# Shaping a nanobody against peptidyl-prolyl cis-trans isomerase C

The target is peptidyl-prolyl cis-trans isomerase C, an enzyme that speeds rotation about the peptide bond preceding proline. The site combines strands, helices and loops, with both nonpolar and charged side chains.

Target sequence: MAKTAAALHILVKEEKLALDLLEQIKNGADFGKLAKKHSICPSGKRGGDLGEFRQGQMVPAFDKVVFSCPVLEPTGPLHTQFGYHIIKVLYRN

Starting nanobody: QLQLVESGGGLVQAGGSMRLSCAASRNIARALVGWHRQAPGKQRELVAKILIDYTDYADSVKGRFTISRDNTKNTVYLQMNSLKVEDTAVYYCAAQVILKIYEYWGQGTQVTVSS

In silico complex, binder last:
Amino acid sequence: MAKTAAALHILVKEEKLALDLLEQIKNGADFGKLAKKHSICPSGKRGGDLGEFRQGQMVPAFDKVVFSCPVLEPTGPLHTQFGYHIIKVLYRN
Amino acid sequence: QLQLVESGGGLVQAGGSMRLSCAASRNIARALVGWHRQAPGKQRELVAKILIDYTDYADSVKGRFTISRDNTKNTVYLQMNSLKVEDTAVYYCAAQVILKIYEYWGQGTQVTVSS
């Protein structure tokens, strides 16, 4: 089964910053603007937009969260070898 | 298809210095790049990693090794100072694009530290 998802994403190296950004987003801050300002992932230049991707394409910890978390709910921080992630799944198919 | 080629290894006396290079076949500015090593009879271990400007080191090499990158040459370096016999190993360069599951590995370069 080739499940897909689309998500917005922020990656930062410090947990304290990730927690602060997540709280701001939950309180109505614009995800895209925070991604452009703070994210070290190249997608930050596009407001964190990762586009659509297949289940299994991303690192396991990220994949697990994206395919289980509530859609449109800012989620995180998730720790991986890249740092701390904030994720907002836009849709799953 | 990202290809990684390590160079700069060889024989060096304890206390000496050596610089390893990891040349990538295309842009690696978006990748987590790491140097790993495997000594005979031991498991491969991460030695140093760099993502953007953030670096991290194994405790055994802190203060002696420095990882850096030159994005204009698609190359990551490992400067190894104050070398010890226990640093003897095959050193591998590895790269993983942010979020992607696949890791690209070089073929390795031998570093031998003699007393």

All structures and binding effects here are computed, so experiments might show something different. Numbering runs sequentially along each chain and follows no antibody scheme.

Initially, the binder's CDR3 loop sets I98 and L99 against the target's strands and neighboring residues, while CDR1 and CDR2 meet target K13, P42, Q81 and F82. Each step edits the parent sequence, meaning the best design so far.

## CDR3 and the CDR2 flank

Q: Say we engineer I98L and L99F into the binder. Is the prediction a gain, a loss or no real change in binding?

A: A large loss. In the parent sequence, I98 contacts target L11, C41 and F82, while L99 contacts target H9, L50 and F62. The variant cannot be placed reliably. Both replacements are hydrophobic, so shape probably matters, though neither edit can be blamed alone.

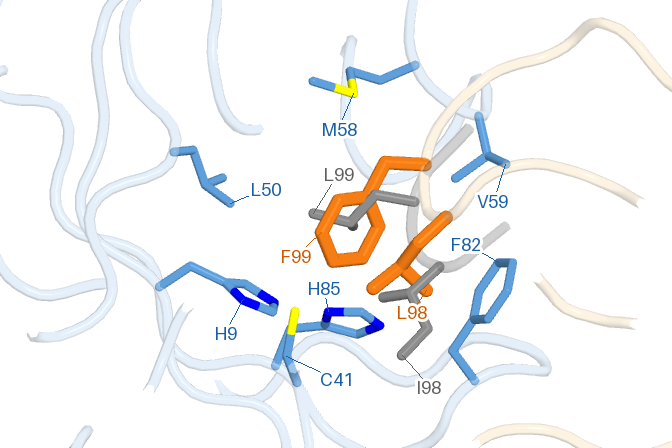
I98L and L99F near target H9, C41 and F82, with old side chains gray, new ones orange and target residues blue. Each close-up shows one of several predicted models, with close polar atoms joined by dashes; the text goes by what most predictions agree on, which may be fewer bonds.

Q: Can you tell whether L51Y with Y54E, in CDR2, improves or worsens predicted binding?

A: It worsens it. Y51 keeps leucine's contact with target F82 and adds a hydrogen bond to its backbone, while E54 adds a salt bridge to the contact with target K13. However, binder R30, L32 and I101 lose their packing against target P42, F82 and P60, respectively, which may outweigh the new bonds.

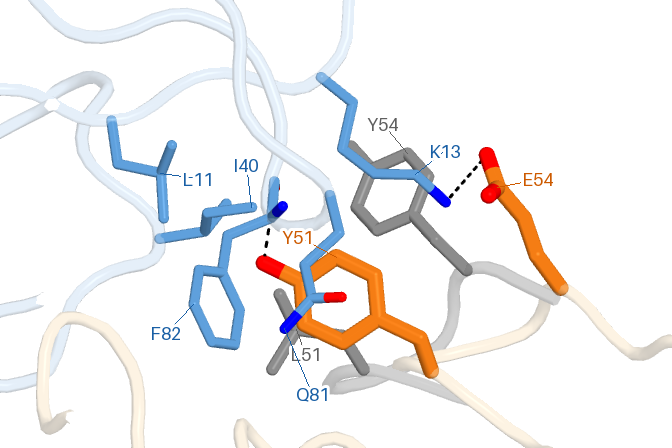
L51Y and Y54E near target K13 and F82.

Q: Is it true that I101R, in CDR3, leaves modelled binding unaffected?

A: No, it rises. Arginine keeps the backbone hydrogen bond with target Q57 and the contact with target P60, while shifting its packing from target Q57 to G56. It also hydrogen-bonds to the backbone of target G56 and M58, which isoleucine's side chain cannot do. I101R is carried forward.

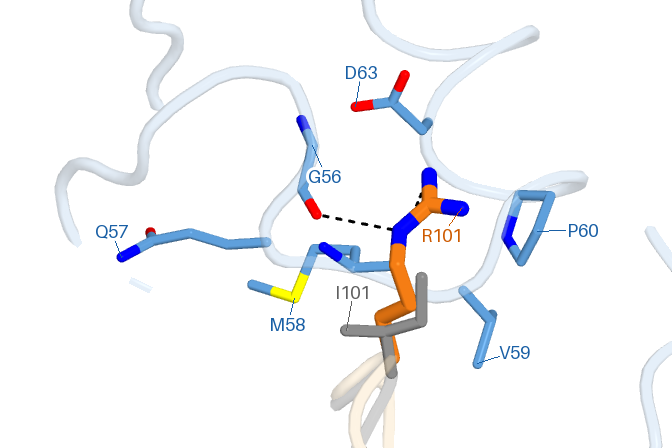
I101R near target G56, Q57, M58 and P60.

Q: How do L51Y and L99D together affect predicted affinity?

A: It decreases sharply, and no dependable pose emerges. The parent's L51 touches target F82, and its L99 now nestles among target H9, L50, F62 and H85. Burying aspartate's charge there is probably costly, although L51Y may contribute.

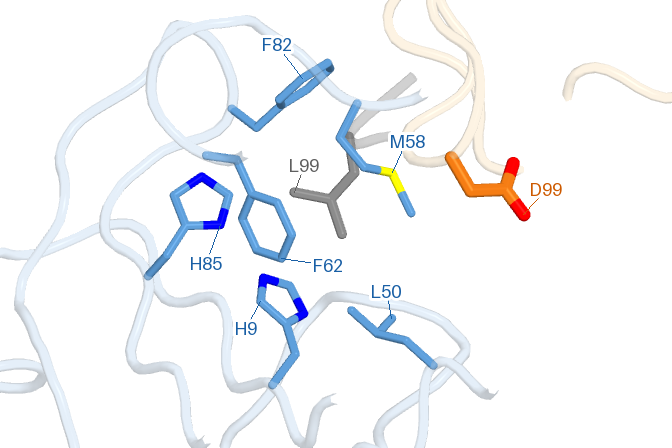
L99D, laid onto the parent's pose, near target H9, L50, F62 and H85.

Q: Judge the I98F variant: does computed binding drop?

A: Yes, steeply. Isoleucine fits against target L11, C41 and F82, whereas phenylalanine leaves the binder's placement uncertain. Its ring may be too bulky for this space.

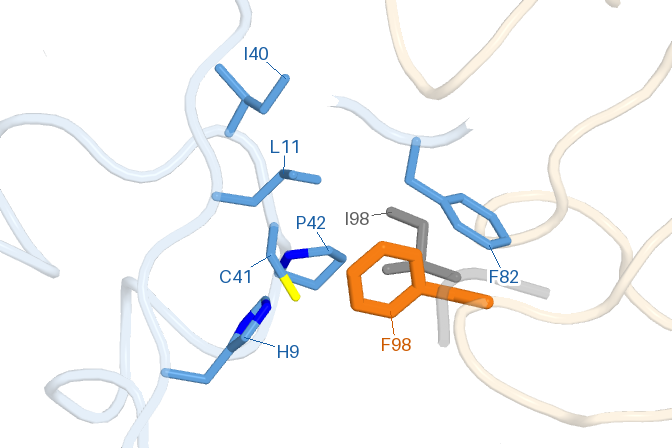
I98F near target L11, C41 and F82.

## The rim at CDR1 and CDR2

Q: Say we introduce R30K and L51Y. Should we expect a gain, a loss or no real change?

A: A large predicted loss. Binder position 30 leaves target P42 to touch target I40 and bond to its backbone, and Y51 bonds to target F82 again while also reaching target K13. Meanwhile, binder L32 loses target F82, and R101 loses its bond to target M58. Both L51Y variants with reliable poses lose that L32 contact, suggesting that tyrosine disturbs nearby packing.

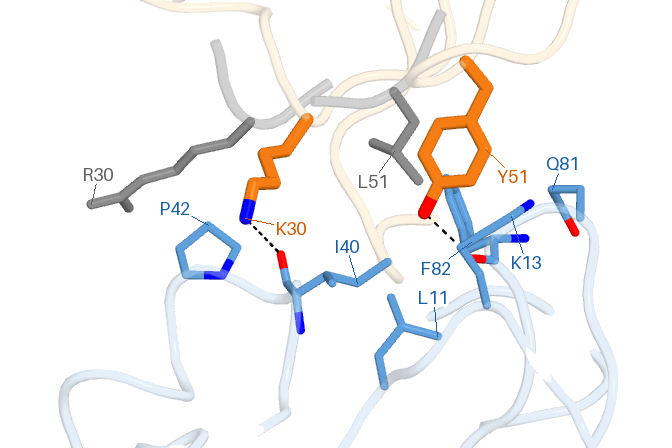
R30K and L51Y near target I40, P42 and F82.

Q: Does Y54D improve or worsen modelled binding?

A: Neither; it looks neutral. Aspartate touches target K13 as tyrosine does, without forming a salt bridge, while binder L99 loses contact with target H85. The ring seems dispensable, but the parent sequence keeps Y54.

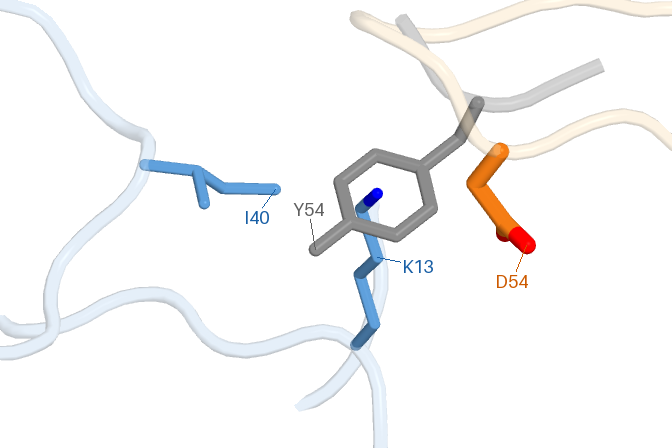
Y54D near target K13 and I40.

## The CDR3 center and its neighbors

Q: Is it true that I98A leaves predicted binding unaffected?

A: No, it drops greatly, with no trustworthy pose. Alanine is probably too short to bridge target L11, C41 and F82. Taken with I98F, this step suggests a space closely matched to isoleucine.

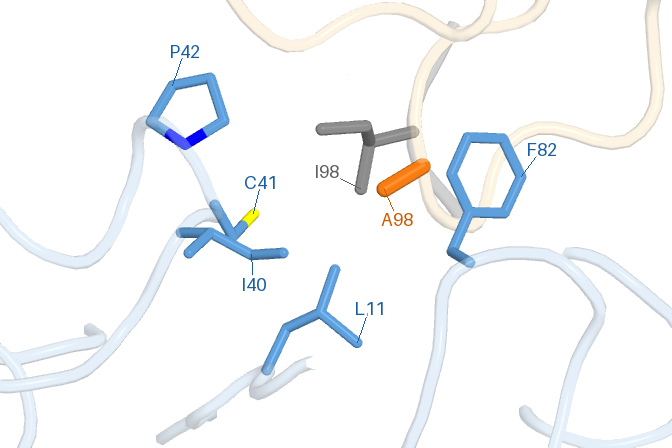
I98A near target L11, C41 and F82.

Q: What does L99V do to computed affinity?

A: It decreases. Valine keeps the backbone bond with target V59 and the contact with target F62, but trades target H9, L50 and H85 for M58. Binder K100 also gains contact with target M58, while R101 loses its bond there. Leucine's longer reach appears to fill the pocket better.

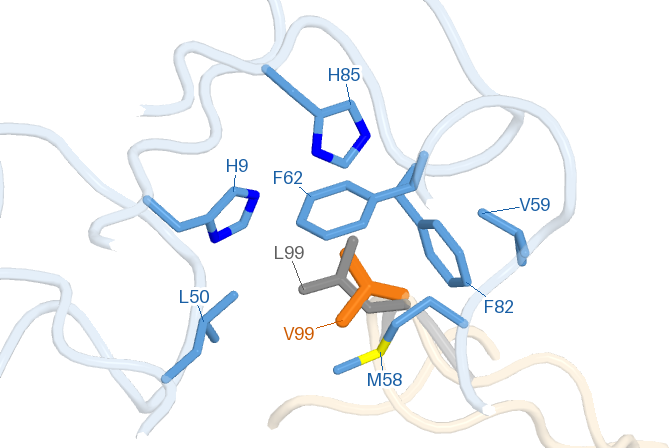
L99V near target H9, L50, M58 and F62.

Q: Judge the variant with A31Y in CDR1 and V97A in CDR3: does predicted binding drop?

A: No, it climbs. Binder position 31 has no lasting target contact before or after, and position 97 only grazes target F82 either way. The contacts do not explain the gain, and neither edit can claim it alone. Both join the parent sequence.

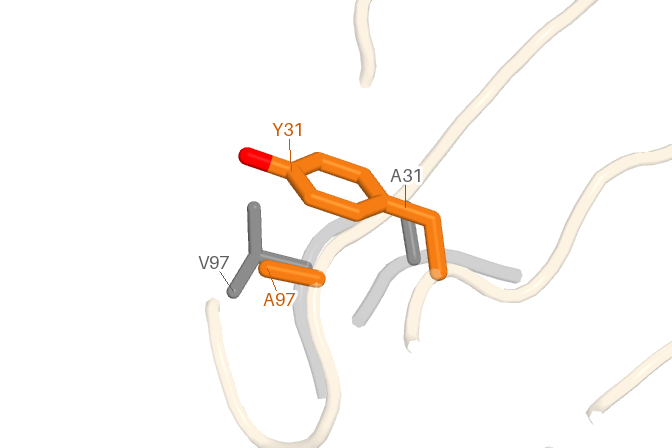
A31Y and V97A, with no target residue near enough to draw.

## Around target I40, Q81 and F82

Q: Say we build in L32W and I52L. Gain, loss or no real change in modelled binding?

A: A large loss, with no credible placement. In the parent sequence, L32 of CDR1 rests against target Q81 and F82, while I52 of CDR2 just brushes target I40. Tryptophan may crowd the target loop, but this step does not separate the edits.

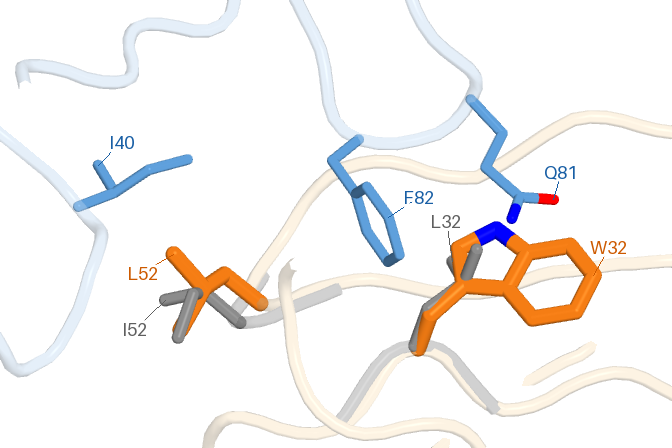
L32W and I52L near target I40, Q81 and F82.

Q: Can you tell whether Y54E with I98Y improves or worsens computed binding?

A: It worsens it greatly. The parent's Y54 touches target K13 and its I98 touches target L11, C41 and F82, but the variant's pose is unresolved. Since Y54D looks neutral and I98F fares badly, the ring at binder position 98 is the likelier cause.

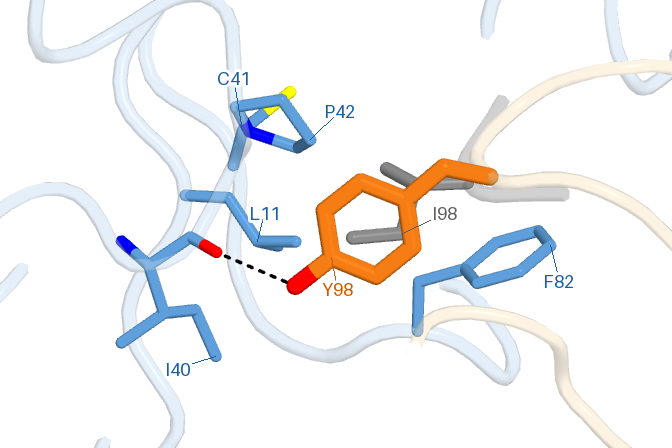
I98Y near target L11, C41 and F82.

Q: Is it true that I52P leaves predicted binding unaffected?

A: No, it drops. The light contact with target I40 disappears, although binder K49 gains a hydrogen bond to the backbone of target Q81. Proline restricts the backbone and may reshape CDR2.

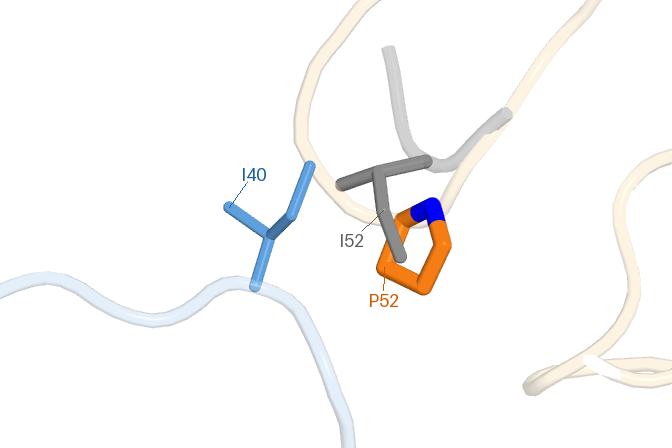
I52P near target I40.

Q: How does L32Q affect modelled affinity?

A: It decreases sharply. Glutamine still touches target F82 but loses target Q81, while binder Y54 picks up target I40. A polar amide probably suits this spot less well than leucine's compact, nonpolar side chain.

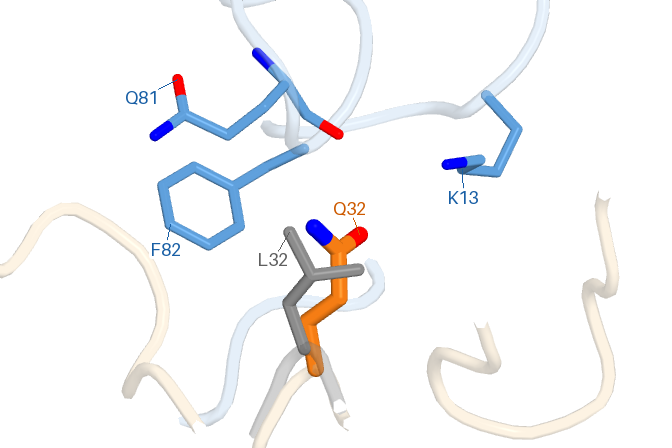
L32Q near target Q81 and F82.

## The edges by target P42 and P60

Q: Judge the R30Y variant: does computed binding drop?

A: No, it climbs. Arginine in CDR1 touches target P42 but holds a positive charge near target K45. Tyrosine keeps the proline contact and presumably relieves the repulsion. R30Y is carried forward.

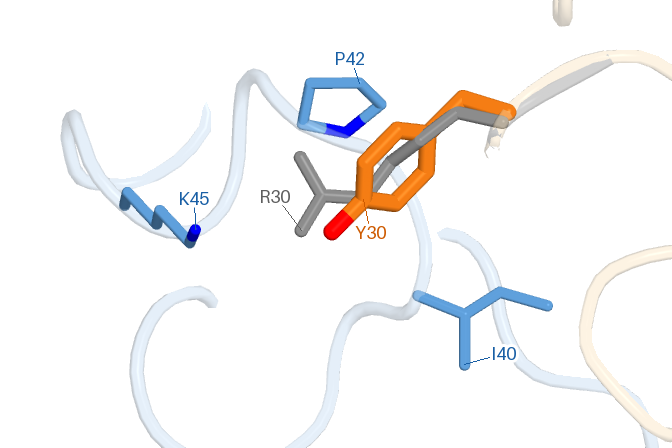
R30Y near target P42 and K45.

Q: Say we engineer R101E into the binder. Gain, loss or no real change in predicted binding?

A: A loss. Glutamate retains target P60 but loses the contact with target G56 and the backbone bond with target Q57. Unlike arginine, its side chain cannot donate hydrogen bonds to backbone carbonyls, so it may suit this loop poorly.

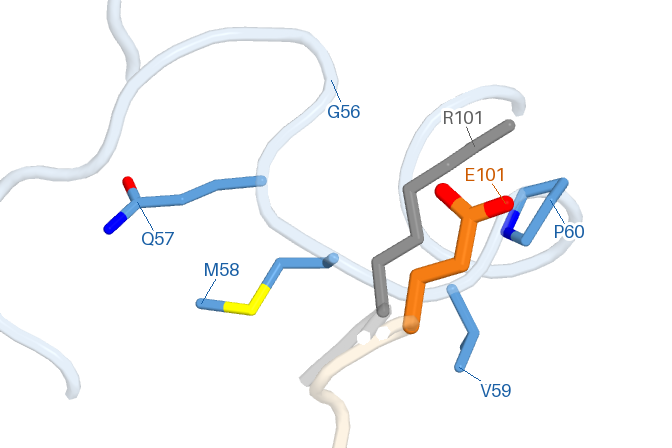
R101E near target G56, Q57 and P60.

## The whole interface

The best design carries R30Y, A31Y, V97A and I101R. It is predicted to bind far better than the start, with a confidently modelled interface.

Final sequence: QLQLVESGGGLVQAGGSMRLSCAASRNIAYYLVGWHRQAPGKQRELVAKILIDYTDYADSVKGRFTISRDNTKNTVYLQMNSLKVEDTAVYYCAAQAILKRYEYWGQGTQVTVSS

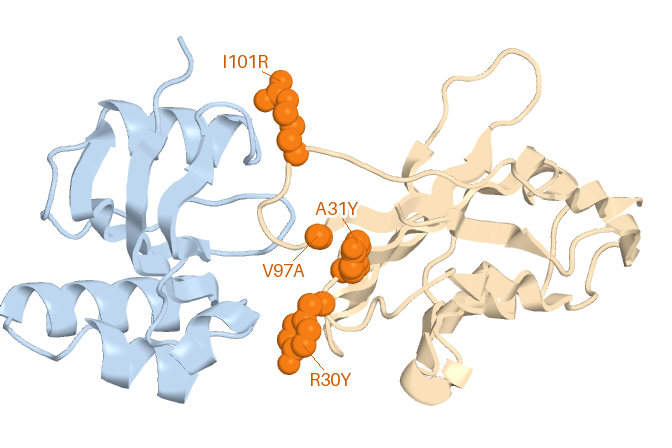
The final complex, with the target pale blue, the binder pale orange and side chains that differ from the start as orange spheres.

At the center, the predictions favor closely fitting aliphatic side chains: binder I98 against target L11, C41 and F82, and binder L99 among target H9, L50, F62 and H85. Binder L32, L51 and Q96 surround target F82, with Q96 hydrogen-bonding to target Q81. Backbone bonds tie binder positions 99 and 101 to target V59 and Q57.

At the edges, they favor an uncharged tyrosine at binder position 30, near target P42 and K45, and arginine at 101, beside target G56. Binder Y31 and A97 are favored as a pair, for reasons the contacts leave open, and position 54 tolerates aspartate.

They disfavor aromatic rings or alanine at binder position 98, a shorter side chain at 99, glutamine at 32, proline at 52 and glutamate at 101. Every variant containing L51Y also fares worse, though that edit never appears alone, so weigh any new hydrogen bond against the packing lost elsewhere.